# Mutating a nanobody against a Sulfobacillus SCP2 domain protein

The nanobody covered a largely helical, heavily charged surface on an SCP2 domain-containing protein from Sulfobacillus, bordered by strand and loop residues.

Target sequence: MAVFESAQALEDVLGNFFERLRSVEQAYLIHQIGGTLEFVFRNPATRIRWIPESPNAPLPFRVAYGSPTDSVLLTFEQDGDTAHRFWLGRVNLQQALARQQVVAHGPLSRAMKLIPHLDTIYPLYREYLQEIGRSDLLEVGR

Starting nanobody: QVQLQESGGGLVQPGGSLRLSCAASGTNLSLYLNGWYRQAPGKERELVASISSSGRTSYAESVEGRFTISRDNVKNTLYLQMNSLKPEDTAMYYCRDEGYRSWGQGTQVTVSS

Modelled complex:
């Protein structure tokens, strides 16, 4: 059974988590990507993008949903379940790429720059789930 | 520095309506995800409704169709319109601005006959 039963459910949980990430210190790492980062989900089908803002903007990126926009630099494609497990810190990105649990399109070497920082992000997802009253999701996918 | 002040709570009969307000200063609510949370005695605080920087809304299943979150960017104020209130909606309601991870002091909503 899918962790997220609908695109709306996935966007409510993961999309709002991405909105929270806009305010953390690590958010500025998006500028090392150098362009729009897109997460393409299957089961359920939807997509979410991180769109870099200018250096003068109050926050380093904005979150966009659904319909395609202009160019996307880097895409990660995965099931909703894999995405959930990833943000819980239960998926090693390099292994998931090698096993095609996550499929990347674009300059993958830029995504690898994020890896050393992921350990600081994973606790934020777990804390977020508790704060929004979705502690039930902490046990799903393991 | 960041201040969030909730108001609009009170005692109401089942089926009634209330409108909560959260006036913000020291932050620009339009830049961030904002939310209304509630906590009933002996329960964990839970997200009731949220509105993103782009205006996308989401709701807990227990309140969908009955509650409406909105934000007035000119007044820098977050609202929660609560209709068809039920006794299980009784709780302390808090607003939160995710940019500063700030909480208000809360406003009590009590639904009883």
């Amino acid at each position: 059974m899918a962790v997220f039963e609908s695109a709306q459910a996935l966007e409510d949980v993961l999309g709002n988590f991405f909105e929270r990430l806009r305010s953390v210190e690590q958010a500025y790492l998006i500028h090392q990507i150098g362009g729009t980062l897109e997460f393409v989900f299957r089961n359920p089908a939807t997509r979410i993008r991180w769109i870099p803002e200018s250096p003068n903007a109050p926050l380093p990126f904005r979150v966009a949903y659904g319909s395609p926009t202009d160019s996307v630099l880097l895409t990660f494609e995965q099931d909703g379940d894999t995405a959930h497990r990833f943000w819980l810190g239960r998926v090693n990105l390099q292994q998931a790429l090698a096993r095609q649990q996550v499929v990347a399109h674009g300059p993958l070497s830029r995504a690898m720059k994020l890896i050393p920082h992921l350990d600081t992000i994973y606790p934020l997802y777990r804390e977020y789930l508790q704060e929004i009253g979705r502690s039930d999701l902490l046990e799903v996918g393991r | 520095q960041v201040q969030l002040q909730e108001s609009g709570g009170g005692l109401v009969q089942p089926g009634g309506s209330l409108r909560l307000s959260c006036a913000a200063s020291g932050t620009n609510l339009s830049l961030y995800l904002n939310g209304w949370y509630r906590q009933a005695p002996g329960k964990e605080r839970e997200l009731v409704a949220s509105i993103s920087s782009s205006g996308r809304t989401s709701y807990a299943e227990s309140v969908e169709g009955r509650f409406t979150i909105s934000r007035d960017n000119v007044k820098n104020t977050l609202y929660l319109q609560m209709n068809s209130l039920k006794p299980e909606d009784t709780a302390m309601y808090y607003c939160r601005d995710e940019g500063y991870r700030s909480w208000g002091q809360g406003t009590q909503v009590t639904v009883s006959s």

Numbering runs sequentially along each chain, with no antibody scheme. All structures and binding effects here were computed, and only experiments could confirm them.

The target's helices presented acidic Glu11, Asp12 and Glu19, polar Asn16, and basic Arg20 and Arg22, all contacted by the binder's CDR loops. CDR1 also reached the target's loop residues Pro58 and Leu59, CDR2 its strand residue Tyr65, and CDR3 and the framework its helical Glu131 and Ile132. Each mutant was compared with the working design, the best one up to that point.

## Serine 58 to asparagine

Changing serine 58 to asparagine was predicted to impair binding severely. The CDR2 serine had packed against the target's Asp12 and hydrogen-bonded to Asn16. The mutant had no reliable pose, so the contacts could not explain the loss, and it was dropped.

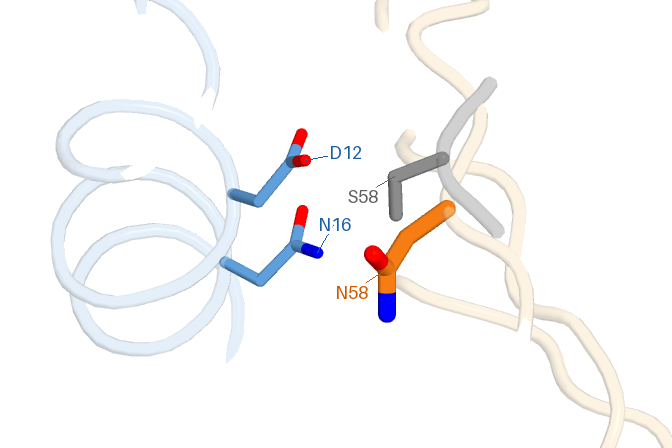
Serine 58 to asparagine beside Asp12 and Asn16, with the old side chain gray, the new one orange and target residues blue. Throughout, dashed lines are the polar contacts of just the one model drawn; the text counts only contacts that most of the models share.

## Glutamate 98 to aspartate

Shortening CDR3 glutamate 98 to aspartate brought a large predicted gain and gave a new working design. Both acids formed a salt bridge with the target's Arg20. Aspartate has one less methylene, so it may have made that pairing with a better fit or less flexibility to give up.

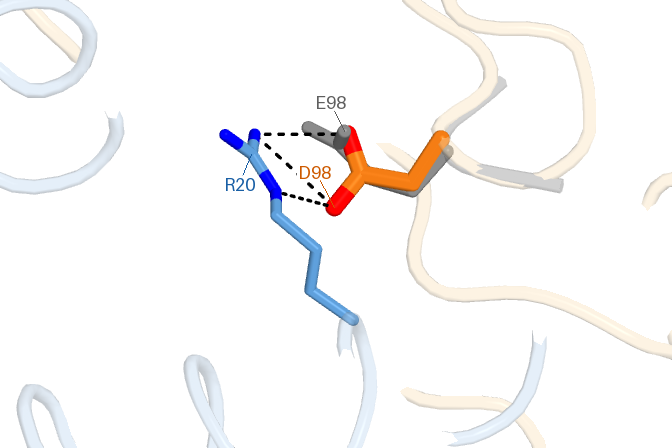
Glutamate 98 to aspartate beside the target's Arg20.

## Asparagine 28 to aspartate, serine 52 to asparagine

This pair was predicted to improve binding, and both mutations were kept. CDR1 position 28 had no stable target contact either way. In CDR2, Ser52 had only packed against the target's Glu19, whereas the longer Asn52 also hydrogen-bonded to it. That bond was a plausible cause, although neither mutation was tested alone.

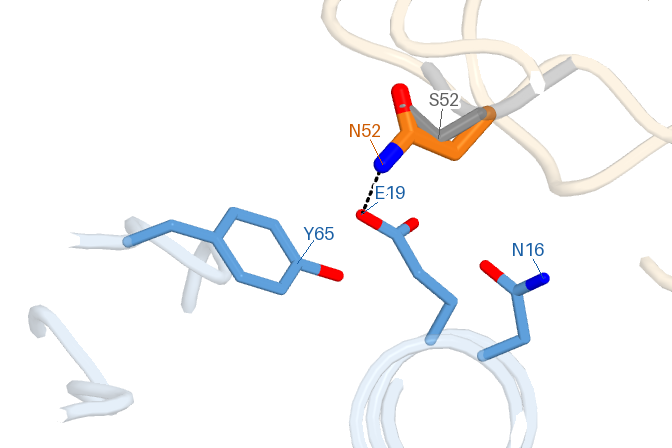
Serine 52 to asparagine near the target's Asn16, Glu19 and Tyr65.

## Serine 58 to threonine

With threonine replacing serine 58, the ranking was essentially unchanged, and serine stayed. Threonine still packed against the target's Asp12 but lost the hydrogen bond to Asn16, suggesting that this bond was dispensable.

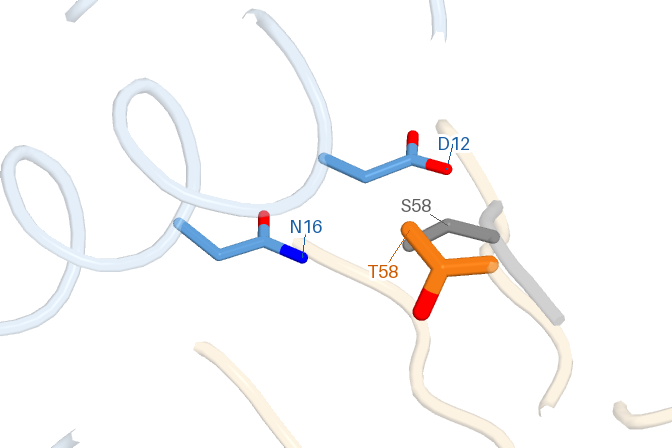
Serine 58 to threonine beside the target's Asp12 and Asn16.

## Asparagine 52 to serine, aspartate 98 to glutamate

This double reversion ranked far lower and was discarded. Ser52 packed against the target's Glu19 without the hydrogen bond, while Glu98 kept the Arg20 salt bridge. The binder's Leu33 gained contact with Glu19, and its Arg101 came near the like-charged Arg20. The loss agreed with the earlier gains, though each reversion's share was unknown.

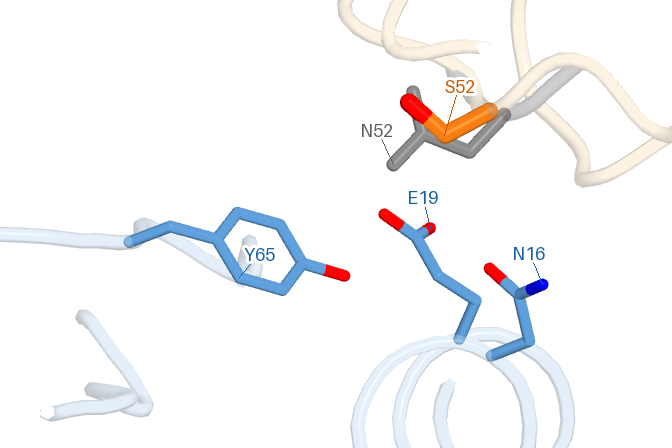
Asparagine 52 to serine near the target's Asn16, Glu19 and Tyr65.

## Asparagine 52 to arginine, aspartate 98 to asparagine

The model made this mutant much less likely to bind, and it was rejected. No dependable pose emerged. Neutral Asn98 could not form a salt bridge with the target's Arg20, and Arg52 may have been too bulky for the spot beside Glu19, despite its complementary charge.

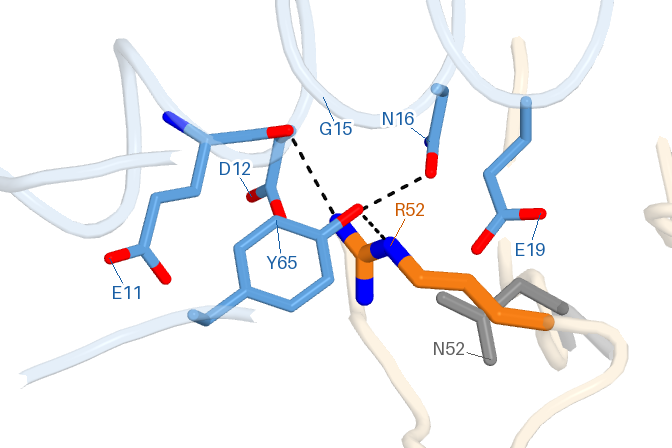
Asparagine 52 to arginine among the target's Glu11, Asp12, Asn16, Glu19 and Tyr65.

## Leucine 31 to phenylalanine, asparagine 52 to histidine, glycine 99 to glutamate

Together these produced a large predicted loss and were not kept. Leu31 in CDR1 had packed against the target's Pro58, Asn52 had bonded to Glu19, and Gly99 in CDR3 had grazed Ser23. All the replacements added bulk, but without a trustworthy pose none could be singled out.

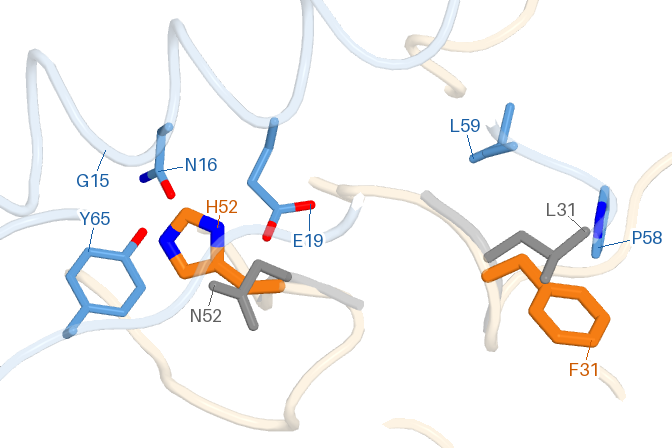
Asparagine 52 to histidine and leucine 31 to phenylalanine, laid onto the earlier pose near the target's Asn16, Glu19, Pro58 and Leu59.

## Leucine 31 to isoleucine, leucine 33 to tyrosine, aspartate 98 to asparagine

This combination was predicted to diminish binding sharply and was set aside. The complex could not be modelled with confidence. The CDR1 leucines had rested against the target's Pro58 and Asn16, respectively. Losing the charge that paired with Arg20 was again a suspect, though reshaping CDR1 could also have hurt.

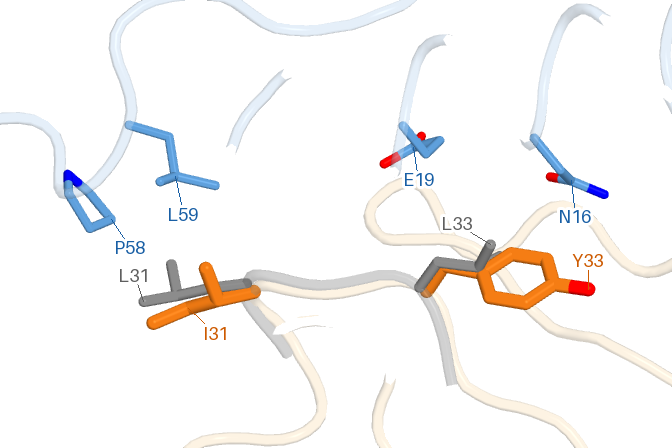
Leucine 31 to isoleucine and leucine 33 to tyrosine near the target's Asn16, Glu19, Pro58 and Leu59.

## Arginine 56 to histidine

Swapping CDR2 arginine 56 for histidine ranked far lower, so arginine stayed. It had packed against the target's Glu11 and Tyr65 and formed salt bridges with Glu11 and Asp12. Histidine only hydrogen-bonded to Gln8, and the binder's Asn52 lost its bond to Glu19. A short, mostly neutral ring apparently could not replace a long cation on this acidic patch.

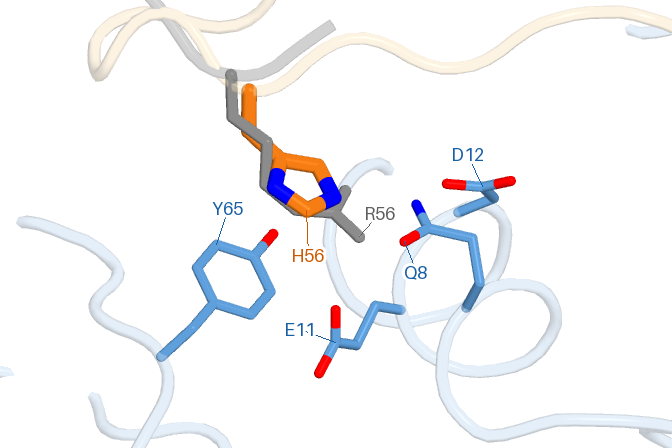
Arginine 56 to histidine near the target's Gln8, Glu11, Asp12 and Tyr65.

## Leucine 33 to alanine, serine 53 to glutamate, arginine 56 to tyrosine

Predicted binding fell steeply for this mutant, which was dropped. Its pose was unresolved, but each mutation carried a risk. Alanine shrank the side chain touching the target's Asn16, and tyrosine removed the charge facing Glu11 and Asp12. CDR2's Ser53 had hydrogen-bonded to Glu19 and Arg22, and a glutamate there might repel Glu19.

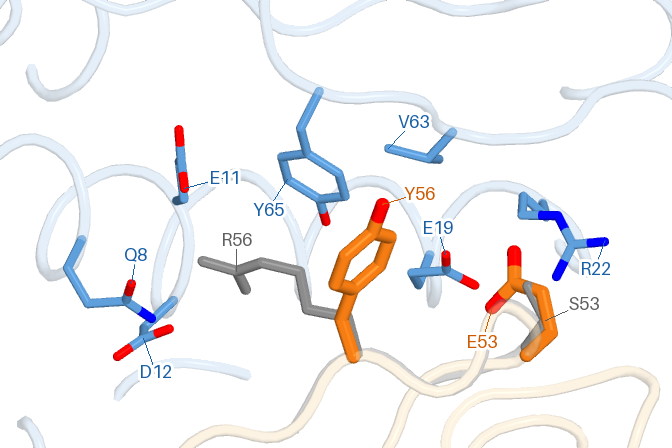
Arginine 56 to tyrosine and serine 53 to glutamate, laid onto the earlier pose near the target's Glu11, Asp12, Glu19, Arg22 and Tyr65.

## Leucine 31 to glutamine, serine 50 to lysine

A large predicted loss ruled out this pair. Gln31 kept the backbone hydrogen bond to the target's Arg22 but lost the Pro58 packing. In CDR2, Lys50 merely pressed against Asn16, to which serine had hydrogen-bonded. Framework Tyr37 gained packing and a hydrogen bond with the target's Glu131, but framework Leu47 lost its backbone bond to Ile132, and Asn52 its bond to Glu19.

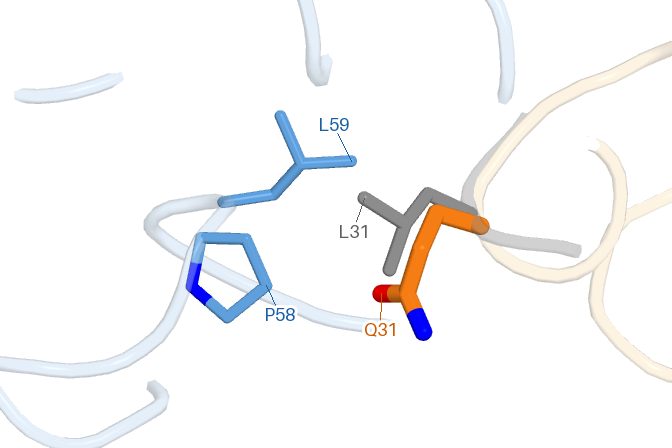
Leucine 31 to glutamine beside the target's Pro58 and Leu59.

## Serine 50 to aspartate

Mutating serine 50 to aspartate was predicted to impair binding greatly, and serine was retained. Aspartate kept the hydrogen bond to the target's Asn16 and even added a salt bridge with Arg20. However, the binder's Leu47 and Asn52 again lost their bonds to Ile132 and Glu19. A larger, charged residue here seemed to disturb the surrounding fit.

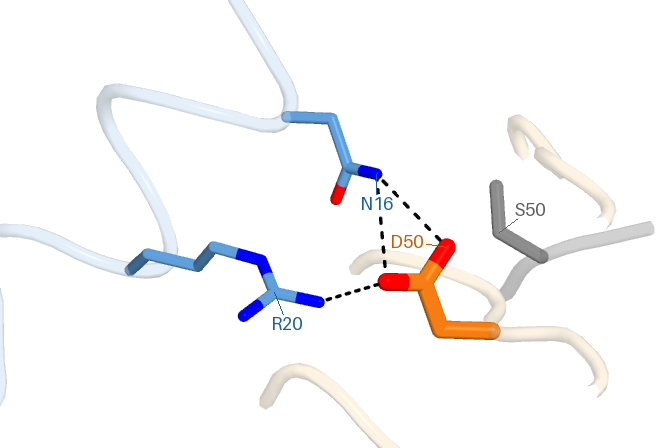
Serine 50 to aspartate beside the target's Asn16 and Arg20.

## Leucine 31 to tyrosine, tyrosine 32 to asparagine

This CDR1 mutant ranked lower and was not adopted. Tyr31 preserved both the backbone bond to the target's Arg22 and the Pro58 packing. Asn32 only brushed Arg22, Ser23 and Leu59, whereas the tyrosine had packed against Leu59, making lost hydrophobic contact the likelier cost.

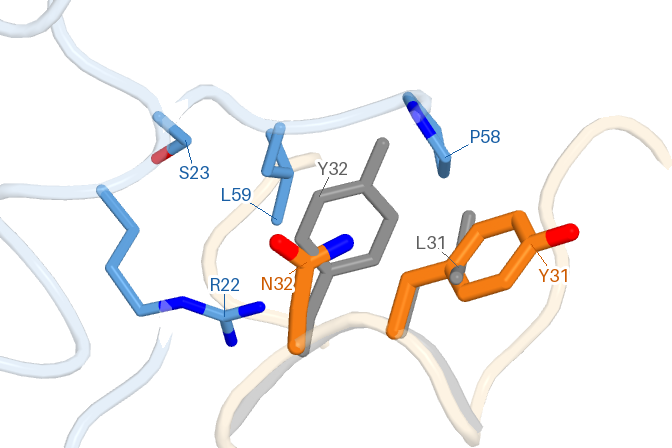
Leucine 31 to tyrosine and tyrosine 32 to asparagine near the target's Arg22, Ser23, Pro58 and Leu59.

## Serine 58 to asparagine, arginine 96 to glutamine, tyrosine 100 to histidine

This triple mutant was more likely to bind, by the model, and became the working design. Asn58 packed against the target's Asp12 without serine's bond to Asn16. In CDR3, Gln96 gave up arginine's salt bridge with the target's Glu131 but also its close approach to the like-charged Arg20. Position 100 made no lasting contact before or after.

Elsewhere, the binder's Asn52 switched its hydrogen bond from Glu19 to Asn16, Ser54 bonded to the backbone of the target's Val63, and Asp98 came near the like-charged Glu131. Ser50 and Leu47 lost their bonds to Asn16 and Ile132. Relieved repulsion may have helped, but no mutation could be credited individually. Asn58 had ranked far lower alone in the starting design, so its effect probably depended on context.

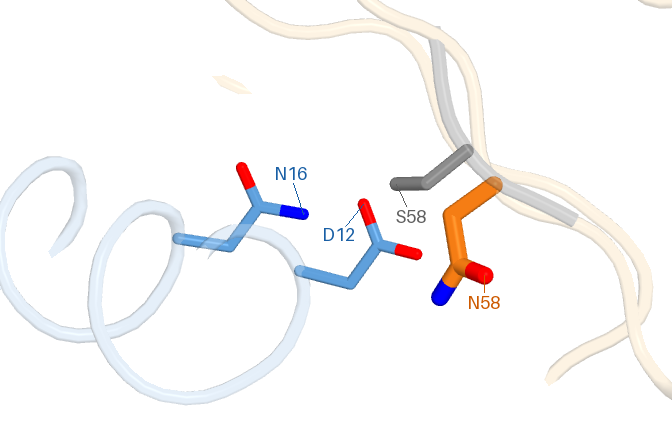
Serine 58 to asparagine beside the target's Asp12 and Asn16.

## Leucine 31 to tyrosine

Alone, leucine 31 to tyrosine left predicted binding about the same, and leucine stayed. Both residues packed against the target's Pro58 and made the backbone bond to Arg22. This pointed to Asn32 as the problem in the earlier pair, although the background had since changed.

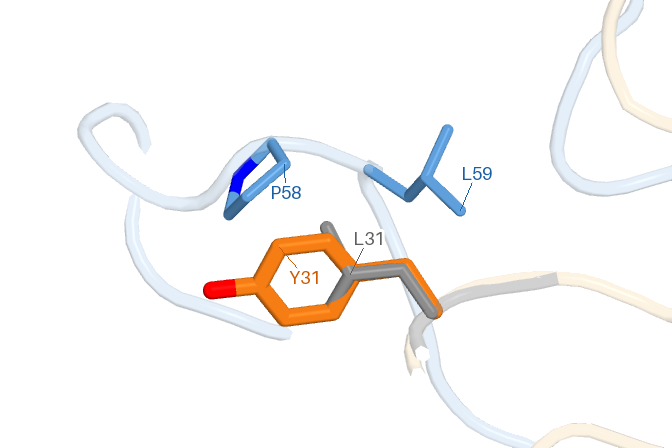
Leucine 31 to tyrosine beside the target's Pro58 and Leu59.

## Tyrosine 32 to isoleucine, arginine 56 to methionine, arginine 101 to tyrosine

These mutations ranked far lower together and were rejected. No credible pose was found. They removed the ring against the target's Leu59, the charge paired with Glu11, and CDR3's Arg101, which had bridged to Glu131 while lying near Arg20. Any of these could have contributed.

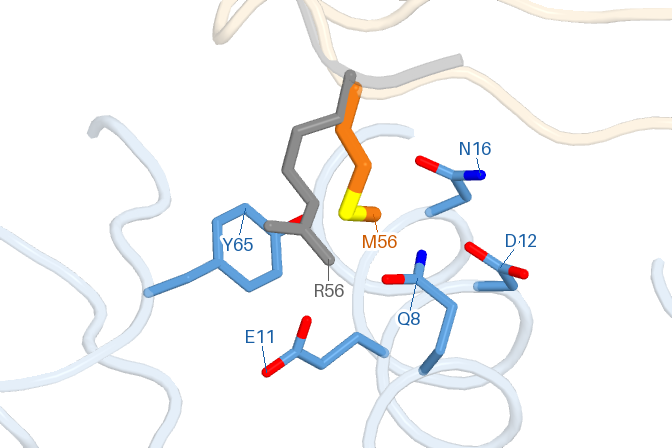
Arginine 56 to methionine near the target's Gln8, Glu11, Asp12, Asn16 and Tyr65.

## Leucine 33 to threonine, arginine 56 to histidine, threonine 57 to asparagine

Binding was predicted to diminish greatly, so the working design stood. The pose shifted, leaving Thr33 skimming the target's Asn16 and Glu19. His56 only grazed Asp12, without arginine's Glu11 salt bridge or Tyr65 packing. CDR2 position 57 lost its faint contact with Gln8 and Asp12, and Ser54 its bond to Val63. The earlier single mutant made His56 a likely contributor.

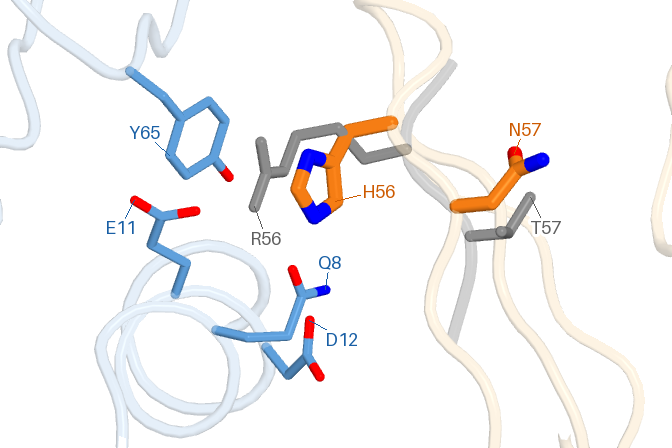
Arginine 56 to histidine and threonine 57 to asparagine near the target's Gln8, Glu11, Asp12 and Tyr65.

## Serine 50 to tyrosine, aspartate 98 to phenylalanine, arginine 101 to serine

This mutant showed a large predicted loss and was discarded. Its placement on the target was uncertain. It removed the CDR3 charges paired with the target's Arg20 and Glu131, and put a bulky ring where Ser50 had lightly touched Asn16.

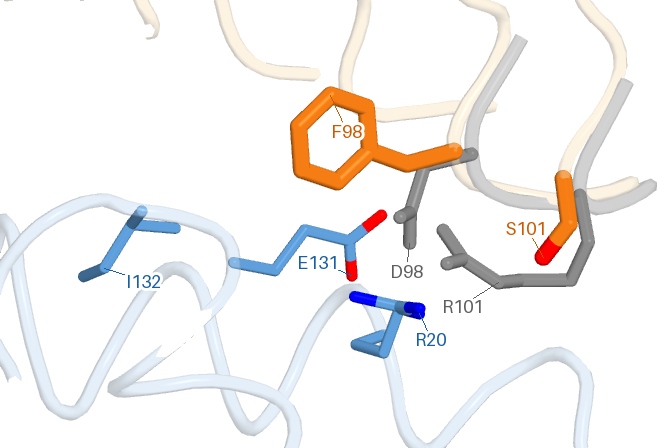
Aspartate 98 to phenylalanine and arginine 101 to serine near the target's Arg20, Glu131 and Ile132.

## The final design and what the target favored

The best design carried Asp28, Asn52, Asn58, Gln96, Asp98 and His100. It ranked far higher than the start, with a confidently modelled interface.

Final nanobody: QVQLQESGGGLVQPGGSLRLSCAASGTDLSLYLNGWYRQAPGKERELVASINSSGRTNYAESVEGRFTISRDNVKNTLYLQMNSLKPEDTAMYYCQDDGHRSWGQGTQVTVSS

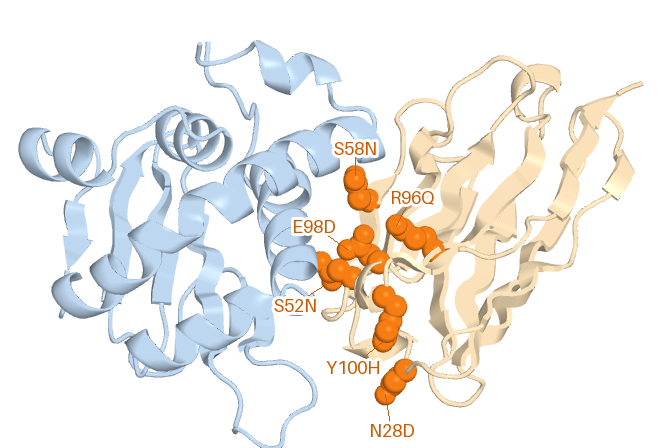
The final complex, with the target pale blue, the binder pale orange and side chains that differ from the start as orange spheres.

The predictions favored complementary charges at particular sites. The clearest cases were the binder's short acid Asp98 against the target's Arg20, and its long, basic Arg56 against Glu11 and Tyr65. The binder's Arg101 paired with Glu131, though it was never tested alone.

In CDR2, they favored compact polar side chains: serine at 50, Asn52 bonding to the target's Asn16 and Tyr65, Ser53 to Glu19 and Arg22, and Ser54 to the Val63 backbone. Around these, the preferred design kept hydrophobic packing, with leucine or tyrosine at 31 on the target's Pro58, Tyr32 on Leu59, Leu33 on Asn16, and framework Tyr37 and Leu47 on Glu131 and Ile132.

The predictions argued against removing the charge at binder position 56, lengthening the acid at 98, or placing a charge at 50, even one that made a new salt bridge. Neutralizing 98, shrinking 32 or 33, and adding bulk beyond asparagine at 52 also looked unfavorable, although that evidence came only from combined mutations.